# Fitting a helical minibinder to a metal transporter's periplasmic component

How can a pair of helices grip a surface where small nonpolar patches lie among charged side chains? Covering the patches can shed water favorably, but burying a charge without a partner is costly. This site, formed mostly by β-strands, belongs to the periplasmic component/surface adhesin of an ABC-type metal ion transport system from Pseudomonadota. All structures and binding effects here are model predictions, and experiments might show otherwise.

Target sequence: MLSRTLSALAAALTIVSPIAHAEKAHVHGVAELNVGVDKDTLRIALESPLENLLGFERVPKSDKELDKVRRMASQLRQADKLFLPTPGAGCKLVNVKLESAVLDPALLGEAPVAAASPGQAAARTPQPGAKPAHADLDGEFVFQCAQPAALQGLEVKLFDAFPGYRQIRAQVVTAKRQSAARLSPKANTLNW

Starting binder, 64 residues: SLEELKEERDSLAKLFYELMKLYGEVSSSGVPHEELKEFIRRLKPVVFETAEEVVEQIAEEEAQ

A model of the two together, with the target as the first chain:
């Protein structure tokens, strides 16, 4: 008998073909947060319009805007002050990756990407018909937890750090539970 | 059976986690993969919804 896991995977692959544009919350003030746990690793993915973080959504044009990007990156790299897992789980931040199509990796505190060398960049042309006007930050924050079985939730302090956020749509999938929540400044805790 | 449903739940949770990892890897690859990123972004909610259905069925089985 075919398991539901195999059937769900096959159905999921079939349903998203052809490539469907994600109907997503690229809405100013709103971000997406995905949370997963595998063994001792807690992985948090943030997908947010740059507007929520910077107050603008384009290549920075002035020294003031460049400084805002550097400050944003500095705050996001202190992710253990933004995402507070259950204290008893003993989670420590071990990696941060930040990426945006309109921001220089160096501004984000990333090492230069060798595959994005001049040859790679020169071979890449902006796609005609690409969706203009929106630029997102993709952030990945990885924690290793000494007691992963103790994980029950996550306090999200993005609203304090970046007042441009009004709502965060969170999805959690762990071995314990699957849940969704809409977080706000007054309800900033994700439980699972 | 209830055990089979719990195995499905665990497999879907793992799949969702691996899709998150893959998205991060594609995003940092240095090659433009906007269509692949969008496909992964679209697939994650489908996996999430399927996992919710399995969790609901586990709850129904445990209530019997």
């Amino acid at each position: 008998m075919l398991s539901r896991t195999l059937s769900a995977l096959a159905a999921a692959l079939t349903i998203v073909s052809p490539i469907a544009h994600a109907e997503k919350a690229h809405v100013h003030g709103v971000a997406e947060l995905n949370v997963g746990v595998d063994k001792d690793t807690l992985r948090i993915a943030l997908e947010s319009p740059l507007e929520n973080l910077l107050g603008f959504e384009r290549v920075p044009k002035s020294d003031k805007e460049l400084d805002k990007v550097r400050r944003m990156a500095s705050q996001l790299r202190q992710a253990d002050k933004l995402f507070l897992p259950t204290p008893g789980a003993g989670c420590k931040l071990v990696n941060v990756k930040l990426e945006s199509a309109v921001l220089d990796p160096a501004l984000l505190g990333e090492a230069p990407v060798a595959a994005a060398s001049p040859g790679q960049a020169a071979a890449r042309t902006p796609q005609p018909g690409a969706k203009p006007a929106h630029a997102d930050l993709d952030g990945e924050f990885v924690f290793q937890c000494a007691q992963p079985a103790a994980l029950q939730g996550l306090e999200v302090k993005l609203f304090d750090a970046f007042p441009g956020y009004r709502q965060i749509r969170a999805q959690v999938v762990t071995a314990k539970r699957q849940s969704a929540a809409r977080l706000s400044p007054k309800a900033n805790t994700l439980n699972w | 059976s209830l055990e089979e449903l719990k195995e499905e739940r665990d497999s879907l949770a793992k799949l969702f986690y691996e899709l998150m990892k893959l998205y991060g890897e594609v995003s940092s690859s240095g090659v433009p993969h906007e269509e692949l990123k969008e496909f992964i972004r679209r697939l994650k909610p489908v996996v999430f919804e399927t996992a919710e259905e399995v969790v609901e069925q586990i709850a129904e089985e445990e209530a019997q």

Mutations are always in the binder. Each mutant is built on the baseline, the best design so far, and compared with it.

## 1. S27->I

S27->I, in the first helix, is predicted to be beneficial. Serine only grazes target E99 and D138, whereas isoleucine rests against both and reaches K97 and G139. Its branched hydrocarbon probably fills space beside the carbon stems of the charged side chains. This mutant becomes the baseline.

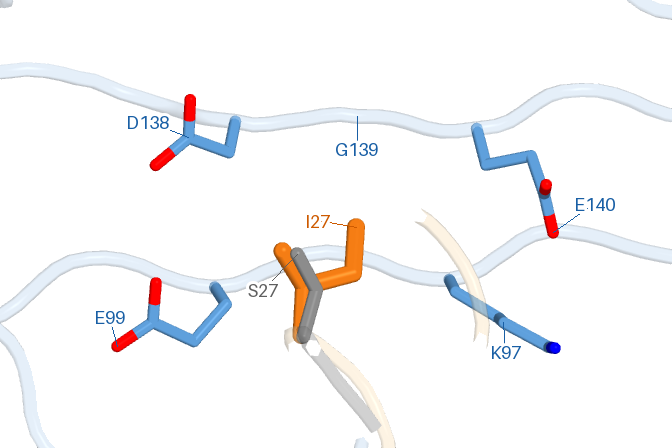
S27->I with target K97, E99, D138, G139 and E140, the old binder overlaid on the new pose; in close-ups, the old side chain is gray, the new one orange and target residues blue. Here and below, any dashes link polar atoms that lie close in one sampled model; a bond that most other predictions lack is treated as absent in the text.

## 2. P32->N

In the loop between the helices, P32->N is predicted to be neutral. Proline leans on target A123, while asparagine finds no lasting partner. The proline contact seems dispensable, but the baseline is unchanged.

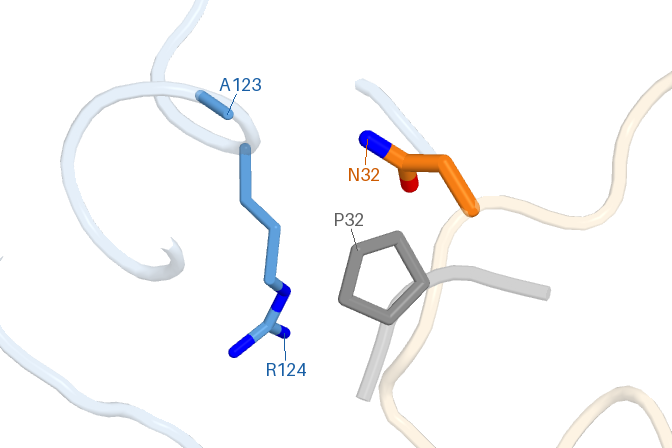
P32->N with target A123 and R124.

## 3. F16->A, E53->K and E60->D

The mutant combining F16->A, E53->K and E60->D is predicted to bind more weakly and is dropped. Binder F16 covers target N34 and V173; alanine keeps only V173. Positions 53 and 60, in the second helix, have no stable target contact before or after. Removing the ring is the likeliest cause, though it is not tested alone.

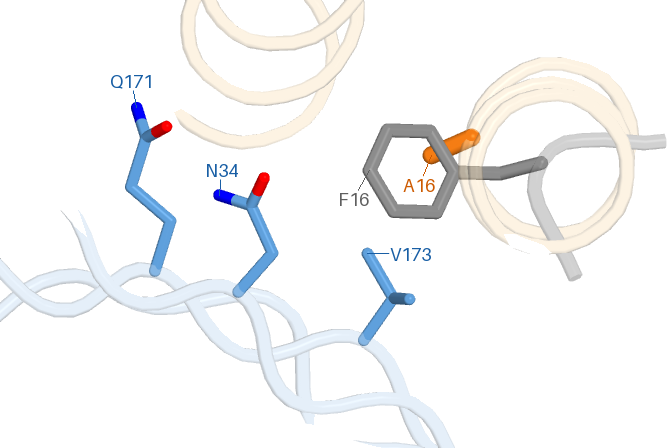
F16->A with target N34, Q171 and V173.

## 4. Y23->H

Y23->H makes no appreciable difference to predicted binding. Tyrosine in the first helix touches and hydrogen-bonds to target D138, while the shorter histidine lies against target E47. One contact may compensate for the other. The baseline keeps tyrosine.

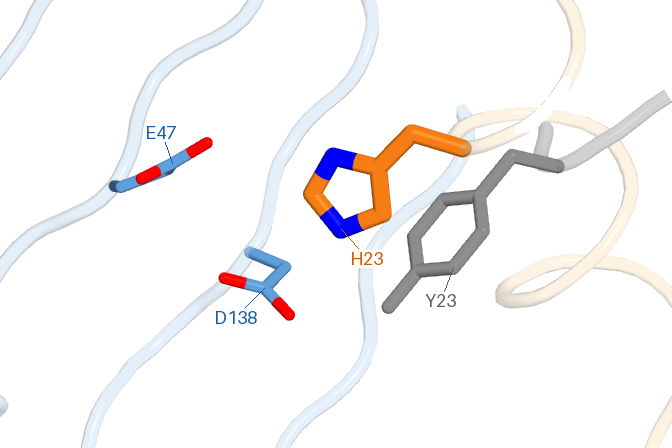
Y23->H with target E47 and D138.

## 5. Y17->N, G30->K and K37->R

Together, Y17->N, G30->K and K37->R are predicted to be strongly deleterious, and none is kept. Binder Y17 spans target G36, V37, D38 and R43, hydrogen-bonding to R43. Asparagine bonds to the V37 backbone but loses R43, and binder K14 loses its salt bridge to D38.

Binder R37 preserves lysine's salt bridges to target E99 and D138, while K30 in the loop only brushes target R124. Lost aromatic coverage is a plausible cause, although replacing a flexible loop glycine could also hurt.

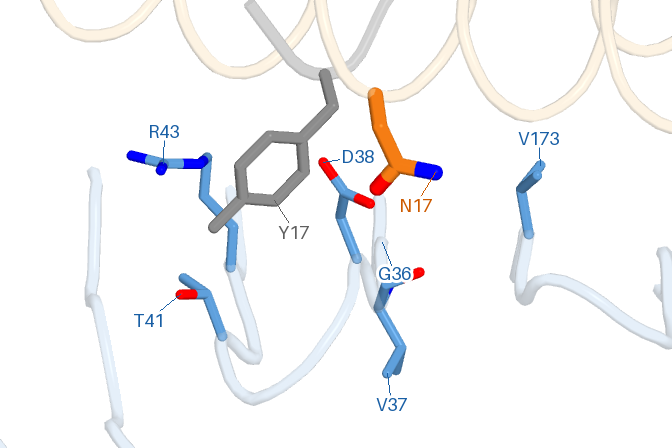
Y17->N with target G36, V37, D38, T41, R43 and V173.

## 6. F16->Q and E49->Q

With F16->Q and E49->Q, the binder is predicted to bind far more weakly. The mutant cannot be placed reliably on the target, so its contacts are unknown. Binder E49 has no stable contact in the baseline, which directs suspicion toward losing the F16 ring over target N34 and V173. Both mutations are discarded.

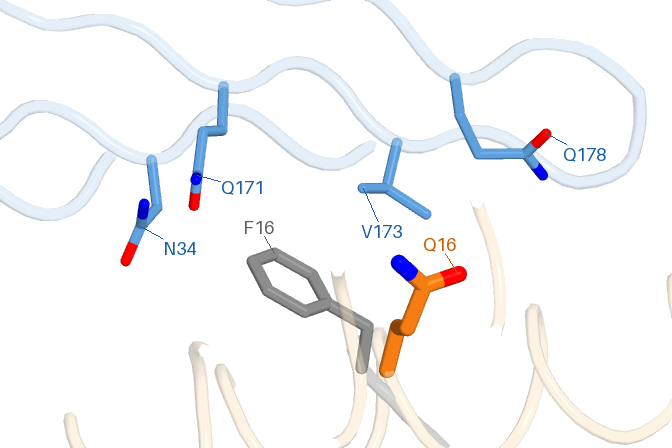
F16->Q overlaid on the earlier design's pose, with target N34, Q171, V173 and Q178.

## 7. Y17->F, P32->N and P45->Q

The combination of Y17->F, P32->N and P45->Q is predicted to bind more tightly. Phenylalanine gives up the hydrogen bond to target R43 but keeps the ring's contacts and adds T41. Binder N32 now hydrogen-bonds to target E99 and touches A101. In the second helix, Q45 bonds to target Q171, where proline had no lasting partner.

Replacing a helical proline may also steady the backbone. P32->N was neutral alone, and the gain cannot be assigned to any one mutation. All three enter the baseline.

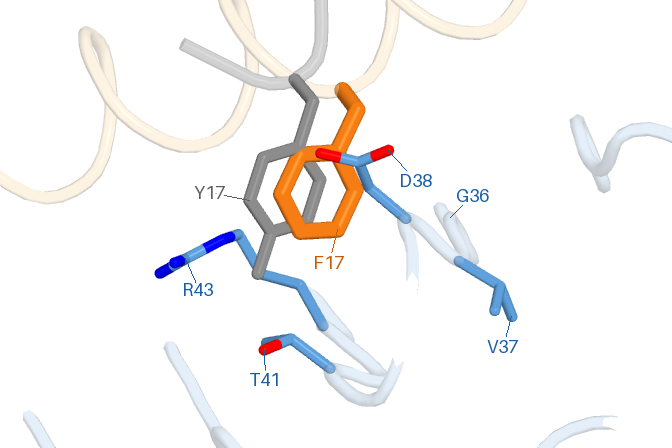
Y17->F with target G36, V37, D38, T41 and R43.

## 8. D10->E

D10->E is predicted to be beneficial and is carried forward. Both acids only skim target A175, so direct contacts do not explain the gain. Neighboring binder R9 newly touches target K176, and glutamate's greater preference for helices may help position it.

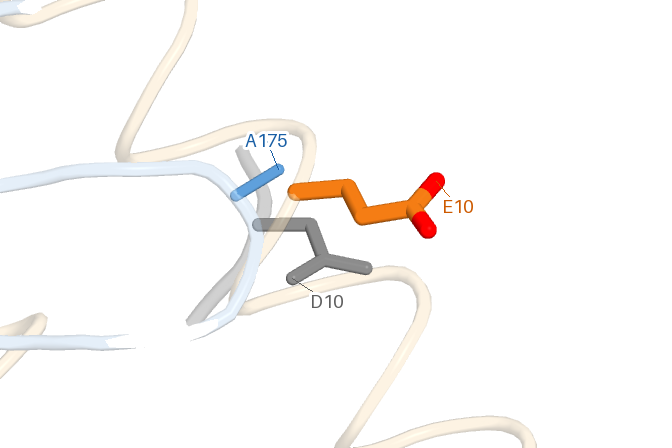
D10->E with target A175.

## 9. A51->H and Q57->D

The predicted effect of A51->H with Q57->D, both in the second helix, is neutral. Alanine hardly reaches the target, whereas histidine meets V173, R177 and Q178 and hydrogen-bonds to Q178 and the T174 backbone. Position 57 trades a hydrogen bond with target R4 for a salt bridge.

Meanwhile, binder R9 loses its bond to the target A175 backbone, and binder A13 leaves T174. These losses may offset the gains, and the baseline stands.

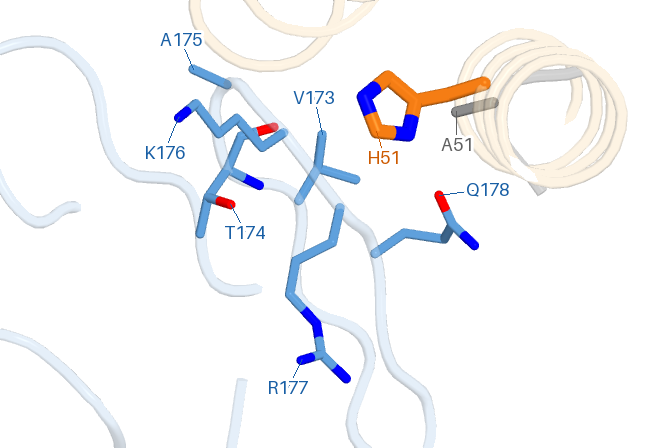
A51->H with target V173, T174, A175, K176, R177 and Q178.

## 10. S28->Y and E52->Y

Introducing S28->Y and E52->Y is predicted to be strongly deleterious. The tyrosines touch the same target residues as their predecessors, K97 and Q178 respectively. Binder I27 loses target G139, and binder N32 loses its bond to E99. The added bulk may disturb the fit near the loop, but the two effects cannot be separated. Neither is retained.

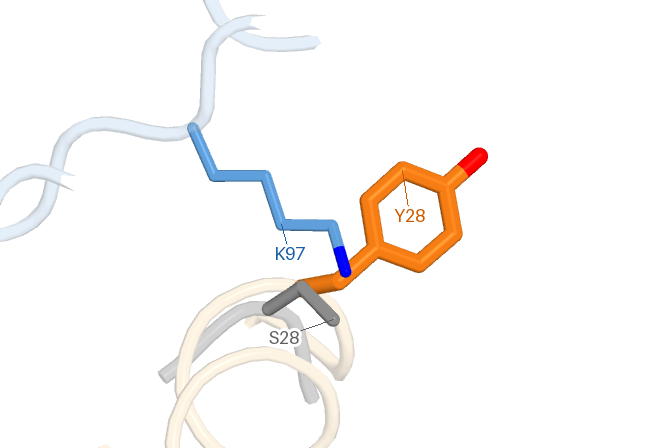
S28->Y with target K97.

## 11. F17->Y and M20->L

Pairing F17->Y with M20->L leaves predicted binding about the same. Tyrosine covers the same surface as phenylalanine and restores the hydrogen bond to target R43. Leucine keeps methionine's contacts with target N34, V35 and R43 but misses I44. These conservative changes largely preserve the first helix's footprint, and the baseline stays.

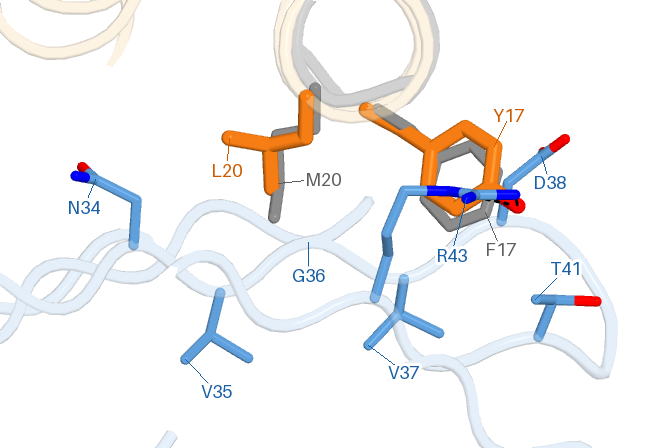
F17->Y and M20->L with target N34, V35, G36, V37, D38, T41 and R43.

## 12. F17->N and G24->W

A mutant carrying F17->N and G24->W is predicted to bind more weakly and is set aside. Tryptophan, in the first helix, spreads over target K97 to E99 and D138 to E140, which glycine scarcely reaches, but binder I27 loses K97. Asparagine retains only target G36 and D38, and the binder K14 salt bridge to D38 disappears again. Both N17 mutants fare poorly, suggesting that the ring matters, though each has other mutations.

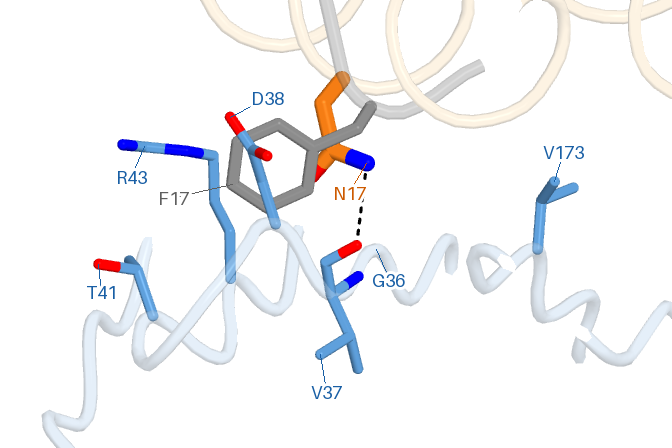
F17->N with target G36, V37, D38, T41, R43 and V173.

## 13. M20->L

On its own, M20->L is predicted to be neutral. Leucine again misses target I44, while binder A13 gains target V173 and binder F16 gains V35. Either hydrophobic side chain appears adequate, and methionine stays. Since this mutant and mutant 11 both match the baseline, the hydroxyl at position 17 seems to add little.

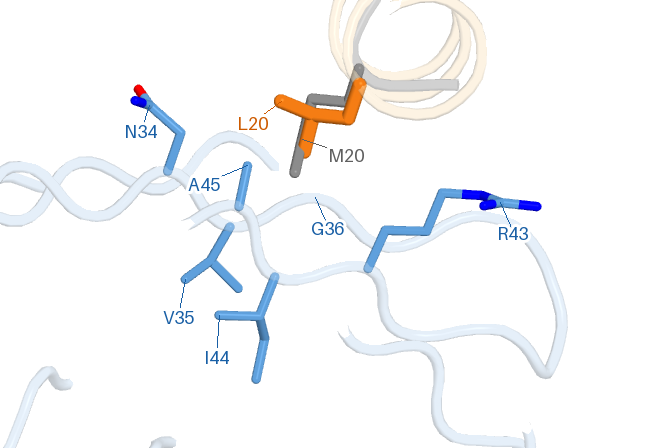
M20->L with target N34, V35, G36, R43, I44 and A45.

## 14. K44->R and A51->T

K44->R with A51->T, both in the second helix, is predicted to be beneficial. Arginine keeps the salt bridge to target E47 and lies against N34, to which lysine hydrogen-bonded. Threonine makes firmer contact with target Q178 than alanine does. Binder F16 also gains target G36, although binder R41 loses its salt bridge to E47. A closer fit at either position could explain the gain, and both mutations join the baseline.

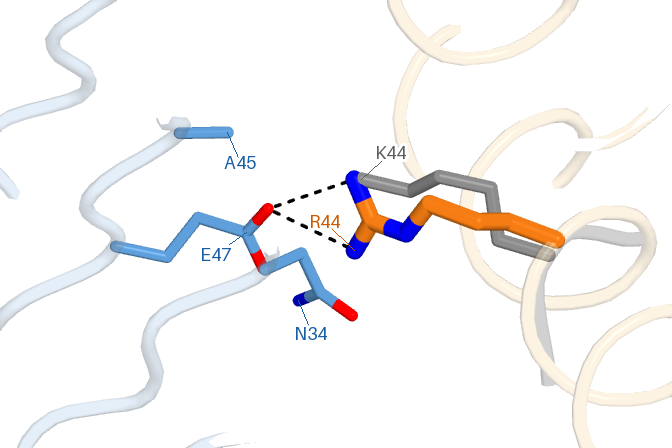
K44->R with target N34, A45 and E47.

## 15. R9->M, S29->G and V47->I

Combining R9->M, S29->G and V47->I is predicted to weaken binding greatly. Binder R9 hydrogen-bonds to the target A175 backbone and rests against K176; methionine cannot donate that bond and makes only glancing contact. Loop position 29 remains at the fringe of target V113, and binder I47 gains target L9. The lost bond may be responsible, as may a looser loop, since binder N32 leaves target A101. The baseline is retained.

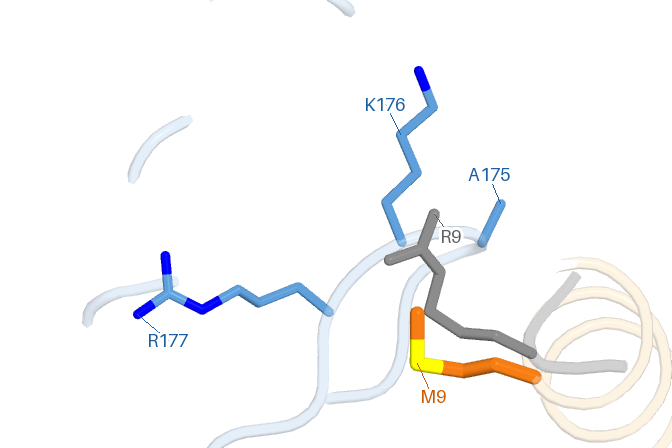
R9->M with target A175, K176 and R177.

## What this target wants from a binder

Mutant 14 is the best design, carrying D10->E, Y17->F, S27->I, P32->N, K44->R, P45->Q and A51->T. It is predicted to bind far more tightly than the starting binder, with a confidently modelled interface.

Final binder: SLEELKEERESLAKLFFELMKLYGEVISSGVNHEELKEFIRRLRQVVFETTEEVVEQIAEEEAQ

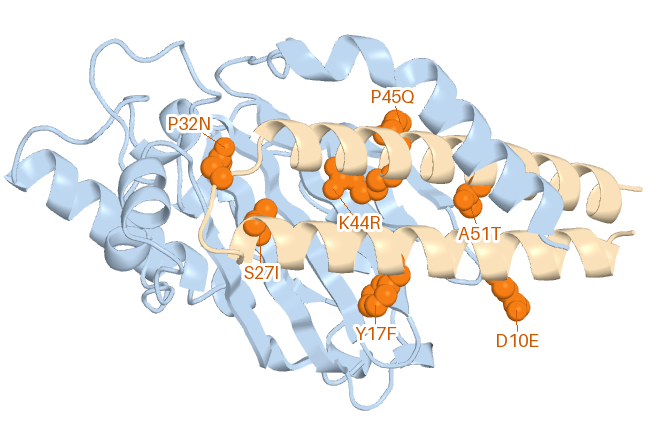
The final complex, with the target pale blue, the binder pale orange and side chains that differ from the start as orange spheres.

The predictions favor a nonpolar face on the first helix: phenylalanine at 16 over target N34 and V173, either phenylalanine or tyrosine at 17 between D38 and R43, methionine or leucine at 20, and isoleucine at 27 beside E99 and D138. On the second helix, binder F48, never varied, covers target V173 and Q178.

Around this core, the favored design pairs binder K14 with target D38, K37 with E99 and D138, and R44 with E47. Binder R9, N32 and Q45 supply hydrogen bonds. Glutamate is preferred to aspartate at 10, and T51 fits beside target Q178, though its benefit is seen only with R44.

The predictions argue against small or polar replacements at 16 and 17, losing R9, and adding tyrosines at 28 and 52, although all of these warnings come from combined mutations. A larger side chain with more contacts does not guarantee tighter predicted binding, particularly when its neighbors lose theirs.